# Substitutions in an antibody Fv against the Obg OCT domain

The starting design was an antibody Fv modelled against the OCT domain of the Bacillus subtilis GTPase Obg, where it lay across a helix, a strand and nearby loops. Nothing here was measured; all structures and outcomes were computed.

Target sequence: TMENEEVPFNITRDPDGVFVLSGDSLERLFKMTDFSRDESVKRFARQMRGMGVDEALRERGAKDGDIIRLLEFEFEFID

Starting design: VH: QVQLVQSGAEVKKPGASVKVSCKASGYKFTSYYIHWVRQAPGQGLEWMGYIFTADGDTKYNEKFKGKATMTSDTSASTAYMELSSLRSDDTAVYYCARNNLLSFTLHYWGQGTTVTVSS VL: DIVMTQSPSTLSASVGDRVTITCKASQSIDDDLAWYQQKPGKAPKLLISDASRLKSGVPSRFSGSGSGTEFTLTISSLQPDDFATYFCQQDLSLPYTFGQGTKLEIK

Predicted starting complex, target first:
């Protein structure tokens, strides 16, 4: 079966210890986000949390203040 | 390691303008918003607006439109706020503050810049 | 604009007391509520985000609760270091308004 091969996102670590987020679903949501509008950004944040990204990062050892990269943006993990 | 260091205190006459700077370090400047918050002497906090430093887009509290102009210089990792046509009731401490990209809670604050407007 | 109303304006309490500060919003803000502490001459400091999420490094005697329109900040056992002014702020919709503040005085 192919059902476990399509994940909504992936988490990898680069050599500097940054948690790198990727995946077609997450990247599509990010690209649809209008960062000039706070409500659009908040909607993206809720969608990302609903996909389980925060939980997955904690399981991978992310701590408060660790750097997360998604495409061209880097932000801090808030635990 | 994240730091926001603001420019020094200013004393101005009514009708003048002032430009306050907020130099950021310890993070990727273009991945975050810089907010400005005002506190008049003995008063509470007032949110003035923010700038998204990646593209320079701003949102202002309507109370401060026409009074405040927010800009940034990504090459210097510095945000600015200019106050025009100063009046005595513009006397206040002005803070810059940074949120996380996905949260508009103000996690880091500058030390504040006192602007005094007196005749 | 969403109006944030804090009560009381001033609170006097002794070391060891349980202290509760209330913040009311003029319309529902879900859990998009932050609490800040400010000491004289210093910038505000974030204590709690999303109504109840304690920022790393903040003592566990601080807690927040509430949703919708009513929120509380509780200090379970007041310490001398807690003498300060406390502000709530909503971050649901622009402009991101603050409450008027609560000055906590220690007897």
């Amino acid at each position: 079966t192919m059902e476990n091969e399509e994940v909504p996102f992936n988490i990898t670590r680069d050599p500097d210890g940054v948690f790198v987020l990727s995946g077609d679903s997450l990247e599509r949501l990010f690209k649809m986000t209008d960062f000039s509008r706070d409500e659009s950004v908040k909607r993206f944040a809720r969608q990302m949390r609903g996909m389980g990204v925060d939980e997955a990062l904690r399981e991978r050892g992310a701590k408060d203040g660790d750097i997360i990269r998604l495409l061209e943006f880097e932000f801090e993990f808030i635990d | 390691q994240v730091q926001l260091v603001q420019s020094g205190a200013e004393v101005k006459k009514p009708g003048a303008s002032v430009k306050v700077s907020c130099k950021a370090s310890g993070y990727k400047f273009t991945s975050y918003y810089i907010h400005w918050v005002r506190q008049a002497p003995g008063q509470g906090l007032e949110w003035m607006g923010y700038i998204f430093t990646a593209d320079g887009d701003t949102k202002y509290n309507e109370k401060f439109k026409g009074k405040a102009t927010m800009t940034s210089d990504t090459s210097a990792s510095t945000a600015y706020m200019e106050l025009s046509s100063l009046r005595s009731d513009d006397t206040a401490v002005y803070y810059c503050a940074r949120n996380n990209l996905l949260s508009f809670t103000l996690h880091y604050w500058g030390q504040g810049t006192t602007v005094t407007v007196s005749s | 604009d969403i109006v944030m109303t804090q009560s009381p304006s001033t609170l006097s309490a002794s070391v060891g007391d349980r202290v509760t500060i209330t913040c009311k919003a003029s319309q529902s803000i879900d859990d998009d509520l932050a609490w800040y502490q400010q000491k004289p001459g210093k910038a505000p400091k974030l204590l709690i985000s999303d109504a109840s999420r304690l920022k790393s490094g903040v003592p566990s005697r601080f807690s927040g609760s509430g949703s919708g329109t009513e929120f509380t900040l509780t200090i379970s056992s007041l310490q001398p270091d807690d003498f300060a002014t406390y502000f709530c702020q909503q971050d649901l919709s622009l402009p991101y308004t603050f409450g008027q503040g609560t000055k906590l005085e220690i007897k």

Numbering is sequential along each chain. Binder residues carry a VH or VL label, and unlabelled residues are the target's.

CDR-H1 hydrogen-bonded to the strand's backbone at Glu74 and Glu76, while VH Arg98 formed a salt bridge with Glu76. In CDR-H3, VH Leu101 and VH Leu102 covered a hydrophobic patch of Phe35, Phe44, Met48, Phe73 and Phe75. VH Phe104 and CDR-L3 met the helix around Asp38 and Lys42.

## Lysine in place of VL Arg53

With lysine in place of VL Arg53, predicted recognition of the target was intact. The CDR-L2 arginine had rested against Ile78, whereas lysine only grazed Ile78 and Asp79. VH His107 picked up contact with Ile78, perhaps compensating. The starting design was retained.

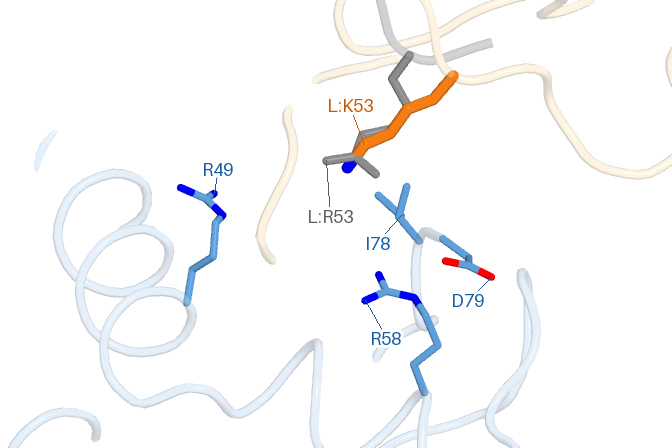
Lysine (new side chain, orange) in place of VL Arg53 (old side chain, gray), with target Arg49, Arg58, Ile78 and Asp79 (blue). The close-ups each come from a single predicted structure, whose polar contacts are dashed; the text follows the consensus of the predictions, so the two can differ.

## Leucine in place of VH Phe104, arginine in place of VL Lys55

The expectation for leucine in place of VH Phe104 with arginine in place of VL Lys55 was weaker binding. Leucine kept the ring's contacts with Asp38 and Lys42 but missed Val41, and the CDR-L2 arginine merely brushed Asp64. VL Leu92 and VL Tyr96 lost hydrogen bonds to Lys42, although VH Tyr33 gained contacts. Neither substitution could be blamed alone, and both were dropped.

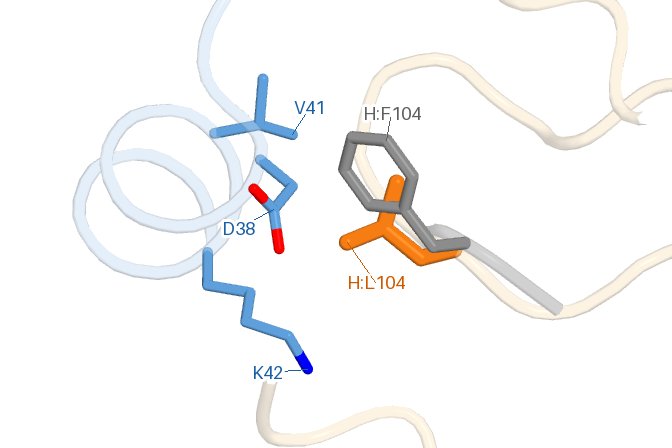
Leucine in place of VH Phe104, with target Asp38, Val41 and Lys42.

## Valine in place of VH Phe104

The binder received valine in place of VH Phe104, and predicted binding suffered. Valine reached only Lys42, and hydrogen bonds from VL Tyr96 to Lys42 and VH Asn100 to Glu76 disappeared. The side chain was probably too short to span this face of the helix, and phenylalanine stayed.

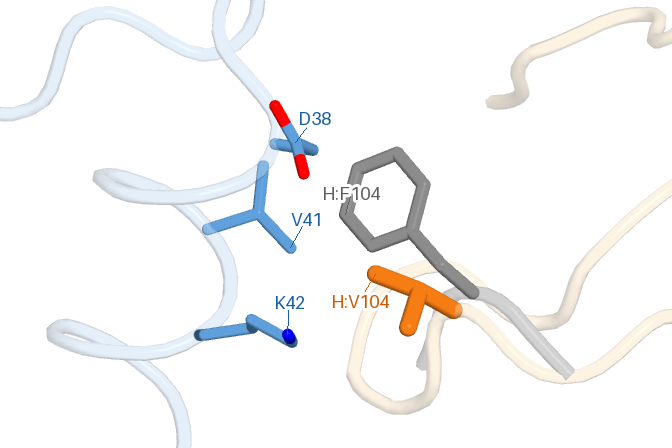
Valine in place of VH Phe104, with target Asp38, Val41 and Lys42.

## Alanine in place of VL Asp91

For alanine in place of VL Asp91, the computed effect on binding was unfavorable. This CDR-L3 position kept its backbone hydrogen bond to Lys42, so the contacts did not explain the decline. Removing a negative charge near that lysine may have mattered. The candidate was set aside.

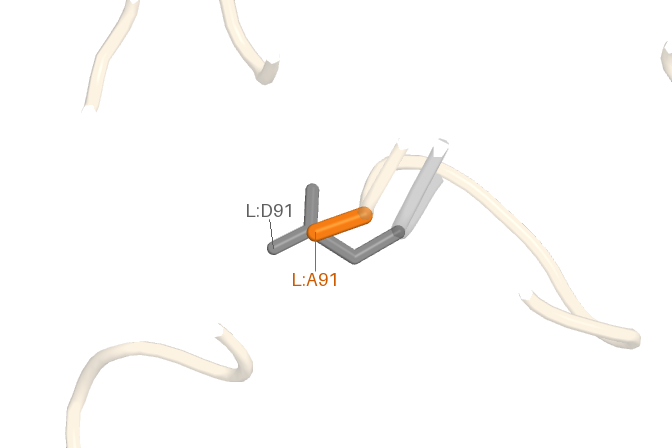
Alanine in place of VL Asp91, with no target residue near enough to draw.

## Threonine in place of VH Asp57

Threonine in place of VH Asp57 seemed to enhance predicted affinity slightly. Both residues lay against Ser36 from CDR-H2, leaving no evident structural reason for the gain. This candidate became the best design so far.

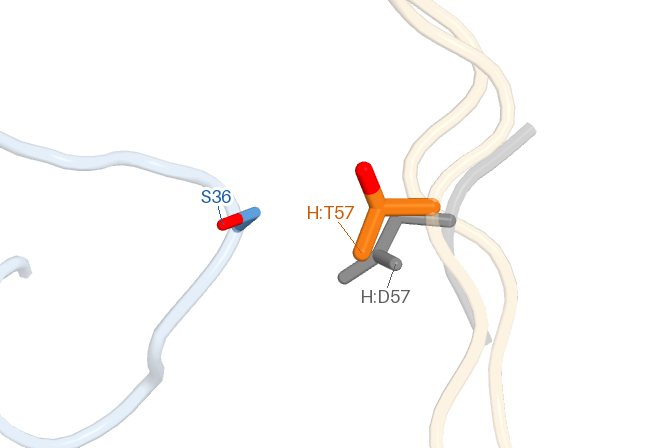
Threonine in place of VH Asp57, with target Ser36.

## Lysine in place of VH Tyr33

In modelled binding, the candidate with lysine in place of VH Tyr33 was essentially unchanged. Lysine preserved the CDR-H1 hydrogen bond to the Phe35 backbone and added a salt bridge with Asp38. Lost packing between that loop and Glu74 may have offset the new pairing. Tyrosine was kept.

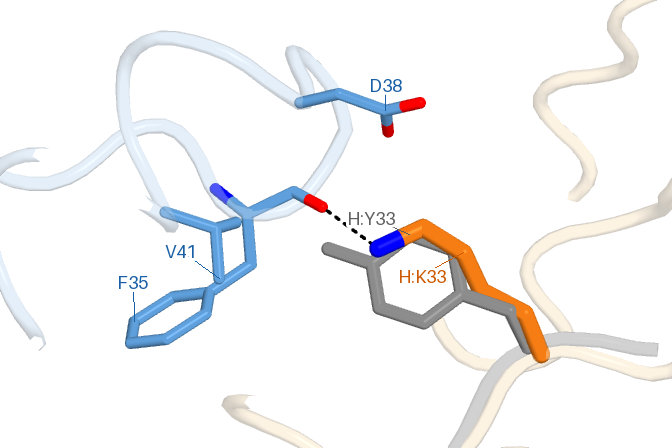
Lysine in place of VH Tyr33, with target Phe35, Asp38 and Val41.

## Tyrosine in place of VH Ala54

With tyrosine in place of VH Ala54, predicted recognition was better. Alanine had touched only Phe73. Tyrosine extended from CDR-H2 to lie against Glu72 as well and hydrogen-bonded to it. A ring with a polar tip plausibly suited these aromatic and acidic neighbors, and the substitution was carried forward.

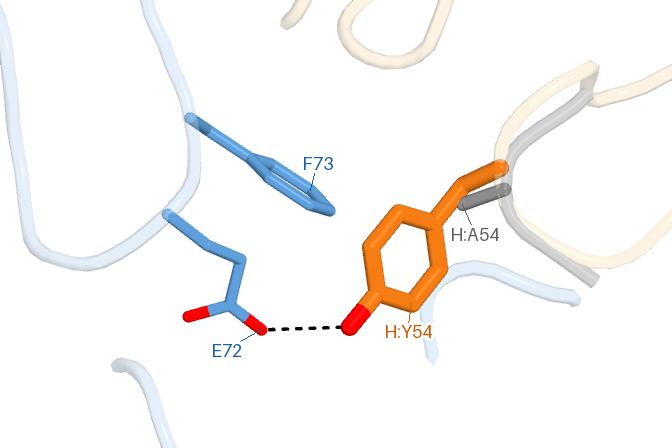
Tyrosine in place of VH Ala54, with target Glu72 and Phe73.

## Tyrosine in place of VH Phe104, lysine in place of VH Tyr108

Tyrosine in place of VH Phe104 with lysine in place of VH Tyr108 was expected to weaken binding greatly. The new tyrosine retained the helix contacts, but lysine gave up the old hydrogen bond and packing with Glu76. Hydrogen bonds from VH Tyr32 to Glu74 and VL Leu92 to Lys42 also vanished. The two CDR-H3 substitutions were discarded, their separate effects unresolved.

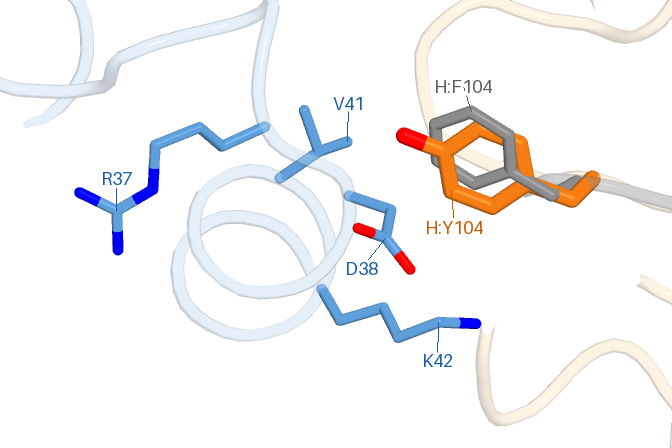
Tyrosine in place of VH Phe104, with target Arg37, Asp38, Val41 and Lys42.

## Leucine in place of VH Tyr33, isoleucine in place of VH Tyr54

The binder took leucine in place of VH Tyr33 and isoleucine in place of VH Tyr54, and a large predicted impairment followed. The complex could not be modelled reliably, so the new contacts were unknown. Neither aliphatic side chain could supply the tyrosines' hydrogen bonds to Phe35 and Glu72, which was one possible cause. Both tyrosines stayed.

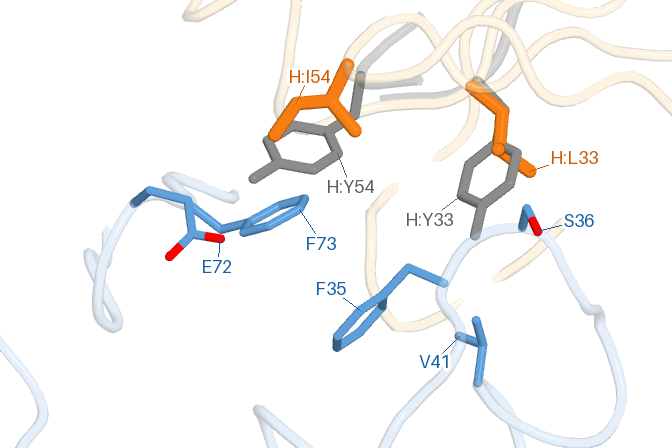
Leucine in place of VH Tyr33 and isoleucine in place of VH Tyr54, with target Phe35, Ser36, Val41, Glu72 and Phe73.

## Aspartate in place of VH Thr57

For aspartate in place of VH Thr57, the computed effect was neutral. Contact with Ser36 became marginal, while VH Lys59 gained a hydrogen bond to its backbone. Threonine remained, but this reversal suggested that its advantage was small or depended on context.

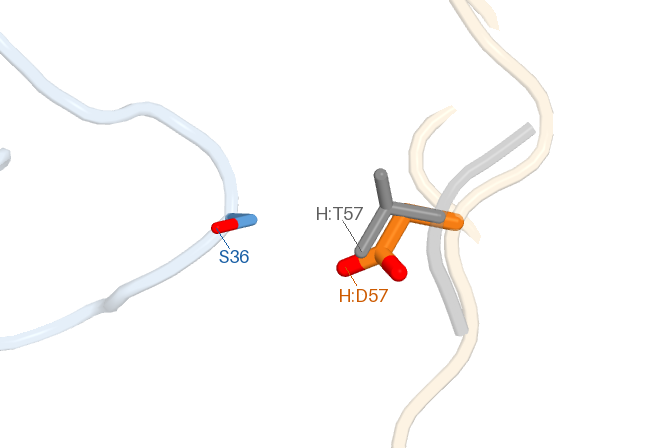
Aspartate in place of VH Thr57, with target Ser36.

## Arginine in place of VH Tyr108

Arginine in place of VH Tyr108 appeared to leave predicted affinity intact. A salt bridge with Glu76 replaced tyrosine's hydrogen bond and packing, perhaps an even trade. The best design so far stood.

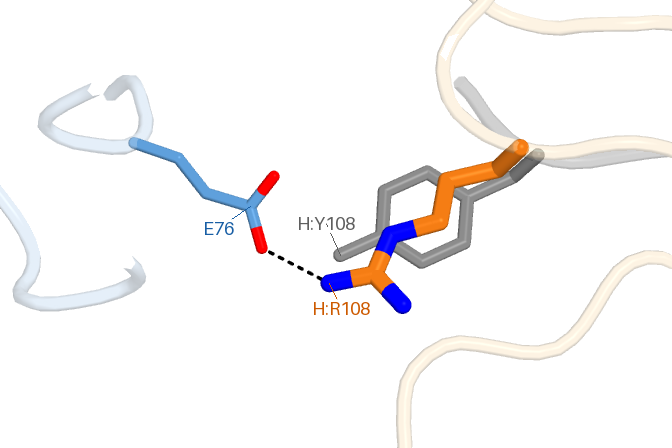
Arginine in place of VH Tyr108, with target Glu76.

## Lysine in place of VL Arg53, aspartate in place of VL Leu92

In computed binding, the candidate with lysine in place of VL Arg53 and aspartate in place of VL Leu92 was about the same. Lysine shed already faint contacts with Ile78 and Asp79. Aspartate kept the hydrogen bond to Lys42, which came from the binder's backbone. Neither was adopted.

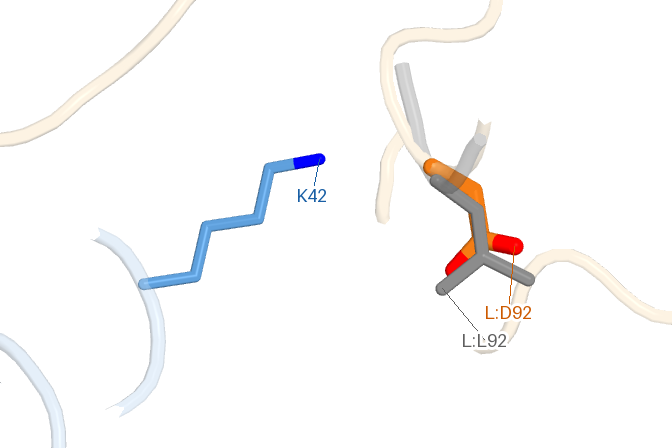
Aspartate in place of VL Leu92, with target Lys42.

## Lysine in place of VH Tyr33, alongside VH Tyr54

With lysine in place of VH Tyr33, now alongside VH Tyr54, predicted recognition was again intact. The hydrogen bond to the Phe35 backbone persisted without an Asp38 salt bridge, suggesting that a donor mattered more here than a ring or charge. Tyrosine was retained.

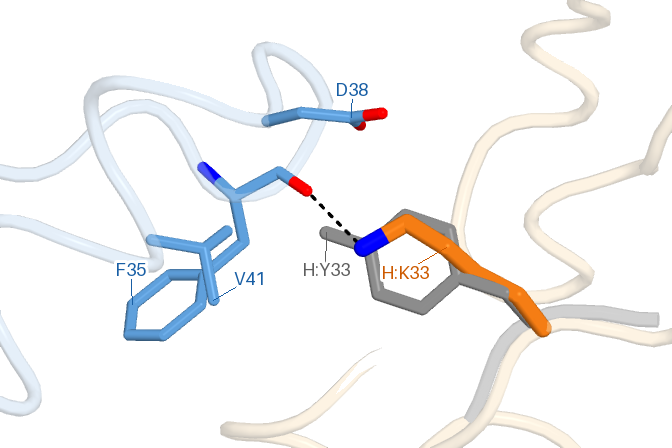
Lysine in place of VH Tyr33, with target Phe35, Asp38 and Val41.

## Isoleucine in place of VH Leu101

The expectation for isoleucine in place of VH Leu101 was unchanged binding. Both isomers nestled against Phe35, Phe73 and Phe75, so this patch apparently tolerated different branching. Leucine stayed.

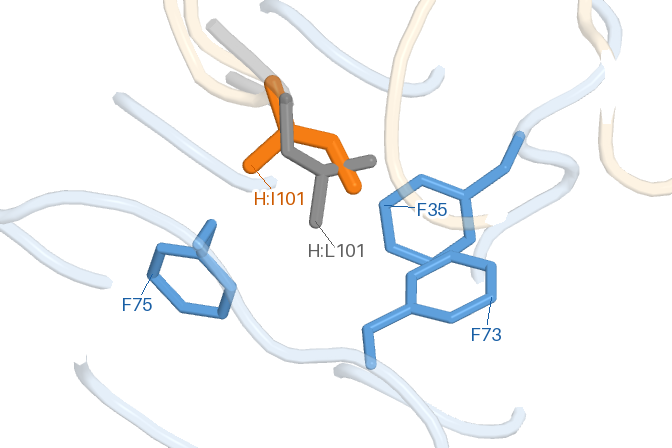
Isoleucine in place of VH Leu101, with target Phe35, Phe73 and Phe75.

## Histidine in place of VH Tyr32, leucine in place of VH Phe104

The binder received histidine in place of VH Tyr32 and leucine in place of VH Phe104, and predicted binding was enhanced. In CDR-H1, histidine kept the Glu74 backbone hydrogen bond and Phe75 contact, but lost the bond to Glu76 and packing against Glu74. Leucine this time reached Val41 as well as Asp38 and Lys42. VH Tyr33 and VH Tyr50 gained hydrogen bonds to the backbones of Asp38 and Ser36, respectively.

Leucine had also appeared in an unfavorable pair, so its effect may have depended on its surroundings, and neither substitution earned sole credit. This candidate became the best design so far.

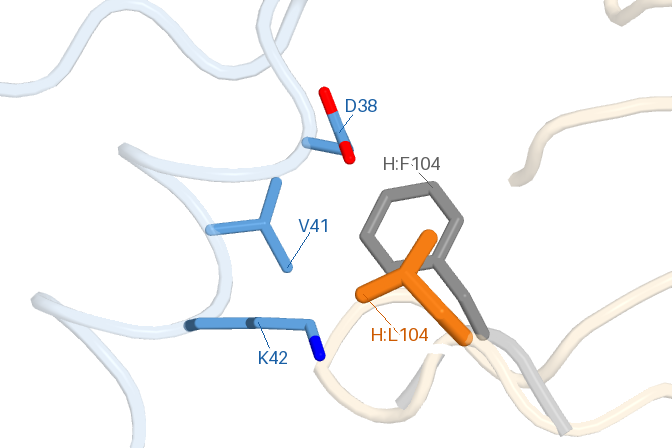
Leucine in place of VH Phe104, with target Asp38, Val41 and Lys42.

## Lysine in place of VL Arg53, alongside VH His32 and VH Leu104

For lysine in place of VL Arg53 in this setting, the computed effect was neutral. Its Ile78 contact disappeared, as did a salt bridge that VL Asp91 had by then formed with Lys42, so neither seemed essential. Arginine was kept.

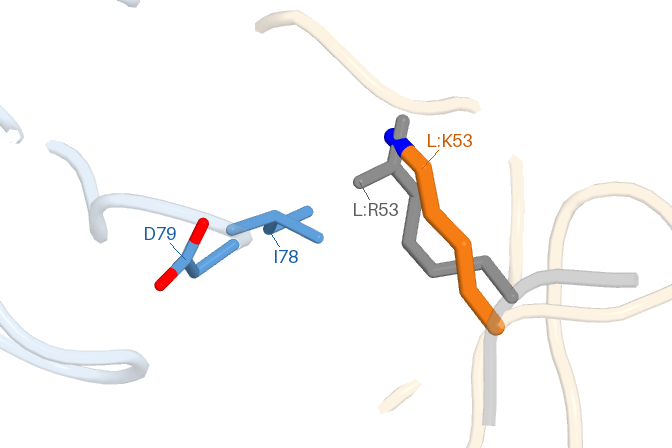
Lysine in place of VL Arg53, with target Ile78 and Asp79.

## The resulting design

The best design overall combined VH His32, VH Tyr54, VH Thr57 and VH Leu104. It was predicted to bind far better than the start, with a confidently modelled interface.

Final sequence: VH: QVQLVQSGAEVKKPGASVKVSCKASGYKFTSHYIHWVRQAPGQGLEWMGYIFTYDGTTKYNEKFKGKATMTSDTSASTAYMELSSLRSDDTAVYYCARNNLLSLTLHYWGQGTTVTVSS VL: DIVMTQSPSTLSASVGDRVTITCKASQSIDDDLAWYQQKPGKAPKLLISDASRLKSGVPSRFSGSGSGTEFTLTISSLQPDDFATYFCQQDLSLPYTFGQGTKLEIK

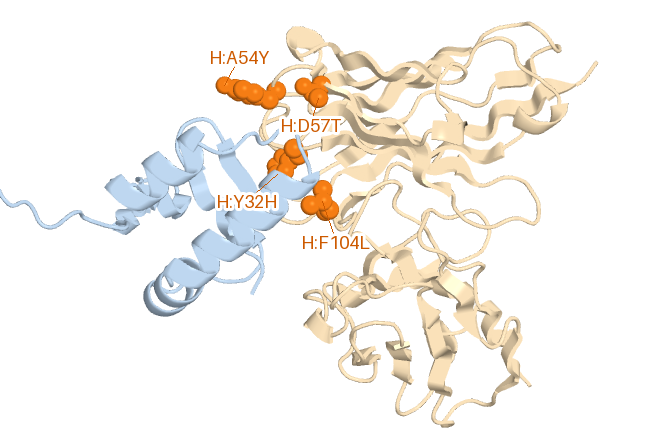
The final complex, with the target pale blue, the binder pale orange and side chains differing from the start as orange spheres.

## What the predictions favored

The predictions favored hydrophobic side chains at VH 101 and VH 102 over the target's phenylalanine-rich patch, with polar contacts around them. Along the strand, these meant CDR-H1 hydrogen bonds to the target backbone and partners for Glu76: VH Arg98, plus tyrosine or arginine at VH 108. Tyrosine at VH 54, against Glu72 and Phe73, gave the clearest gain from a single substitution.

Near the helix, they favored a hydrogen-bond donor at VH 33, aspartate at VL 91 near Lys42, and enough hydrophobic reach at VH 104 to meet Val41, supplied by phenylalanine or, alongside VH His32, leucine. They argued against valine at VH 104, alanine at VL 91, and the pairings of VH Leu104 with VL Arg55, VH Tyr104 with VH Lys108, and VH Leu33 with VH Ile54.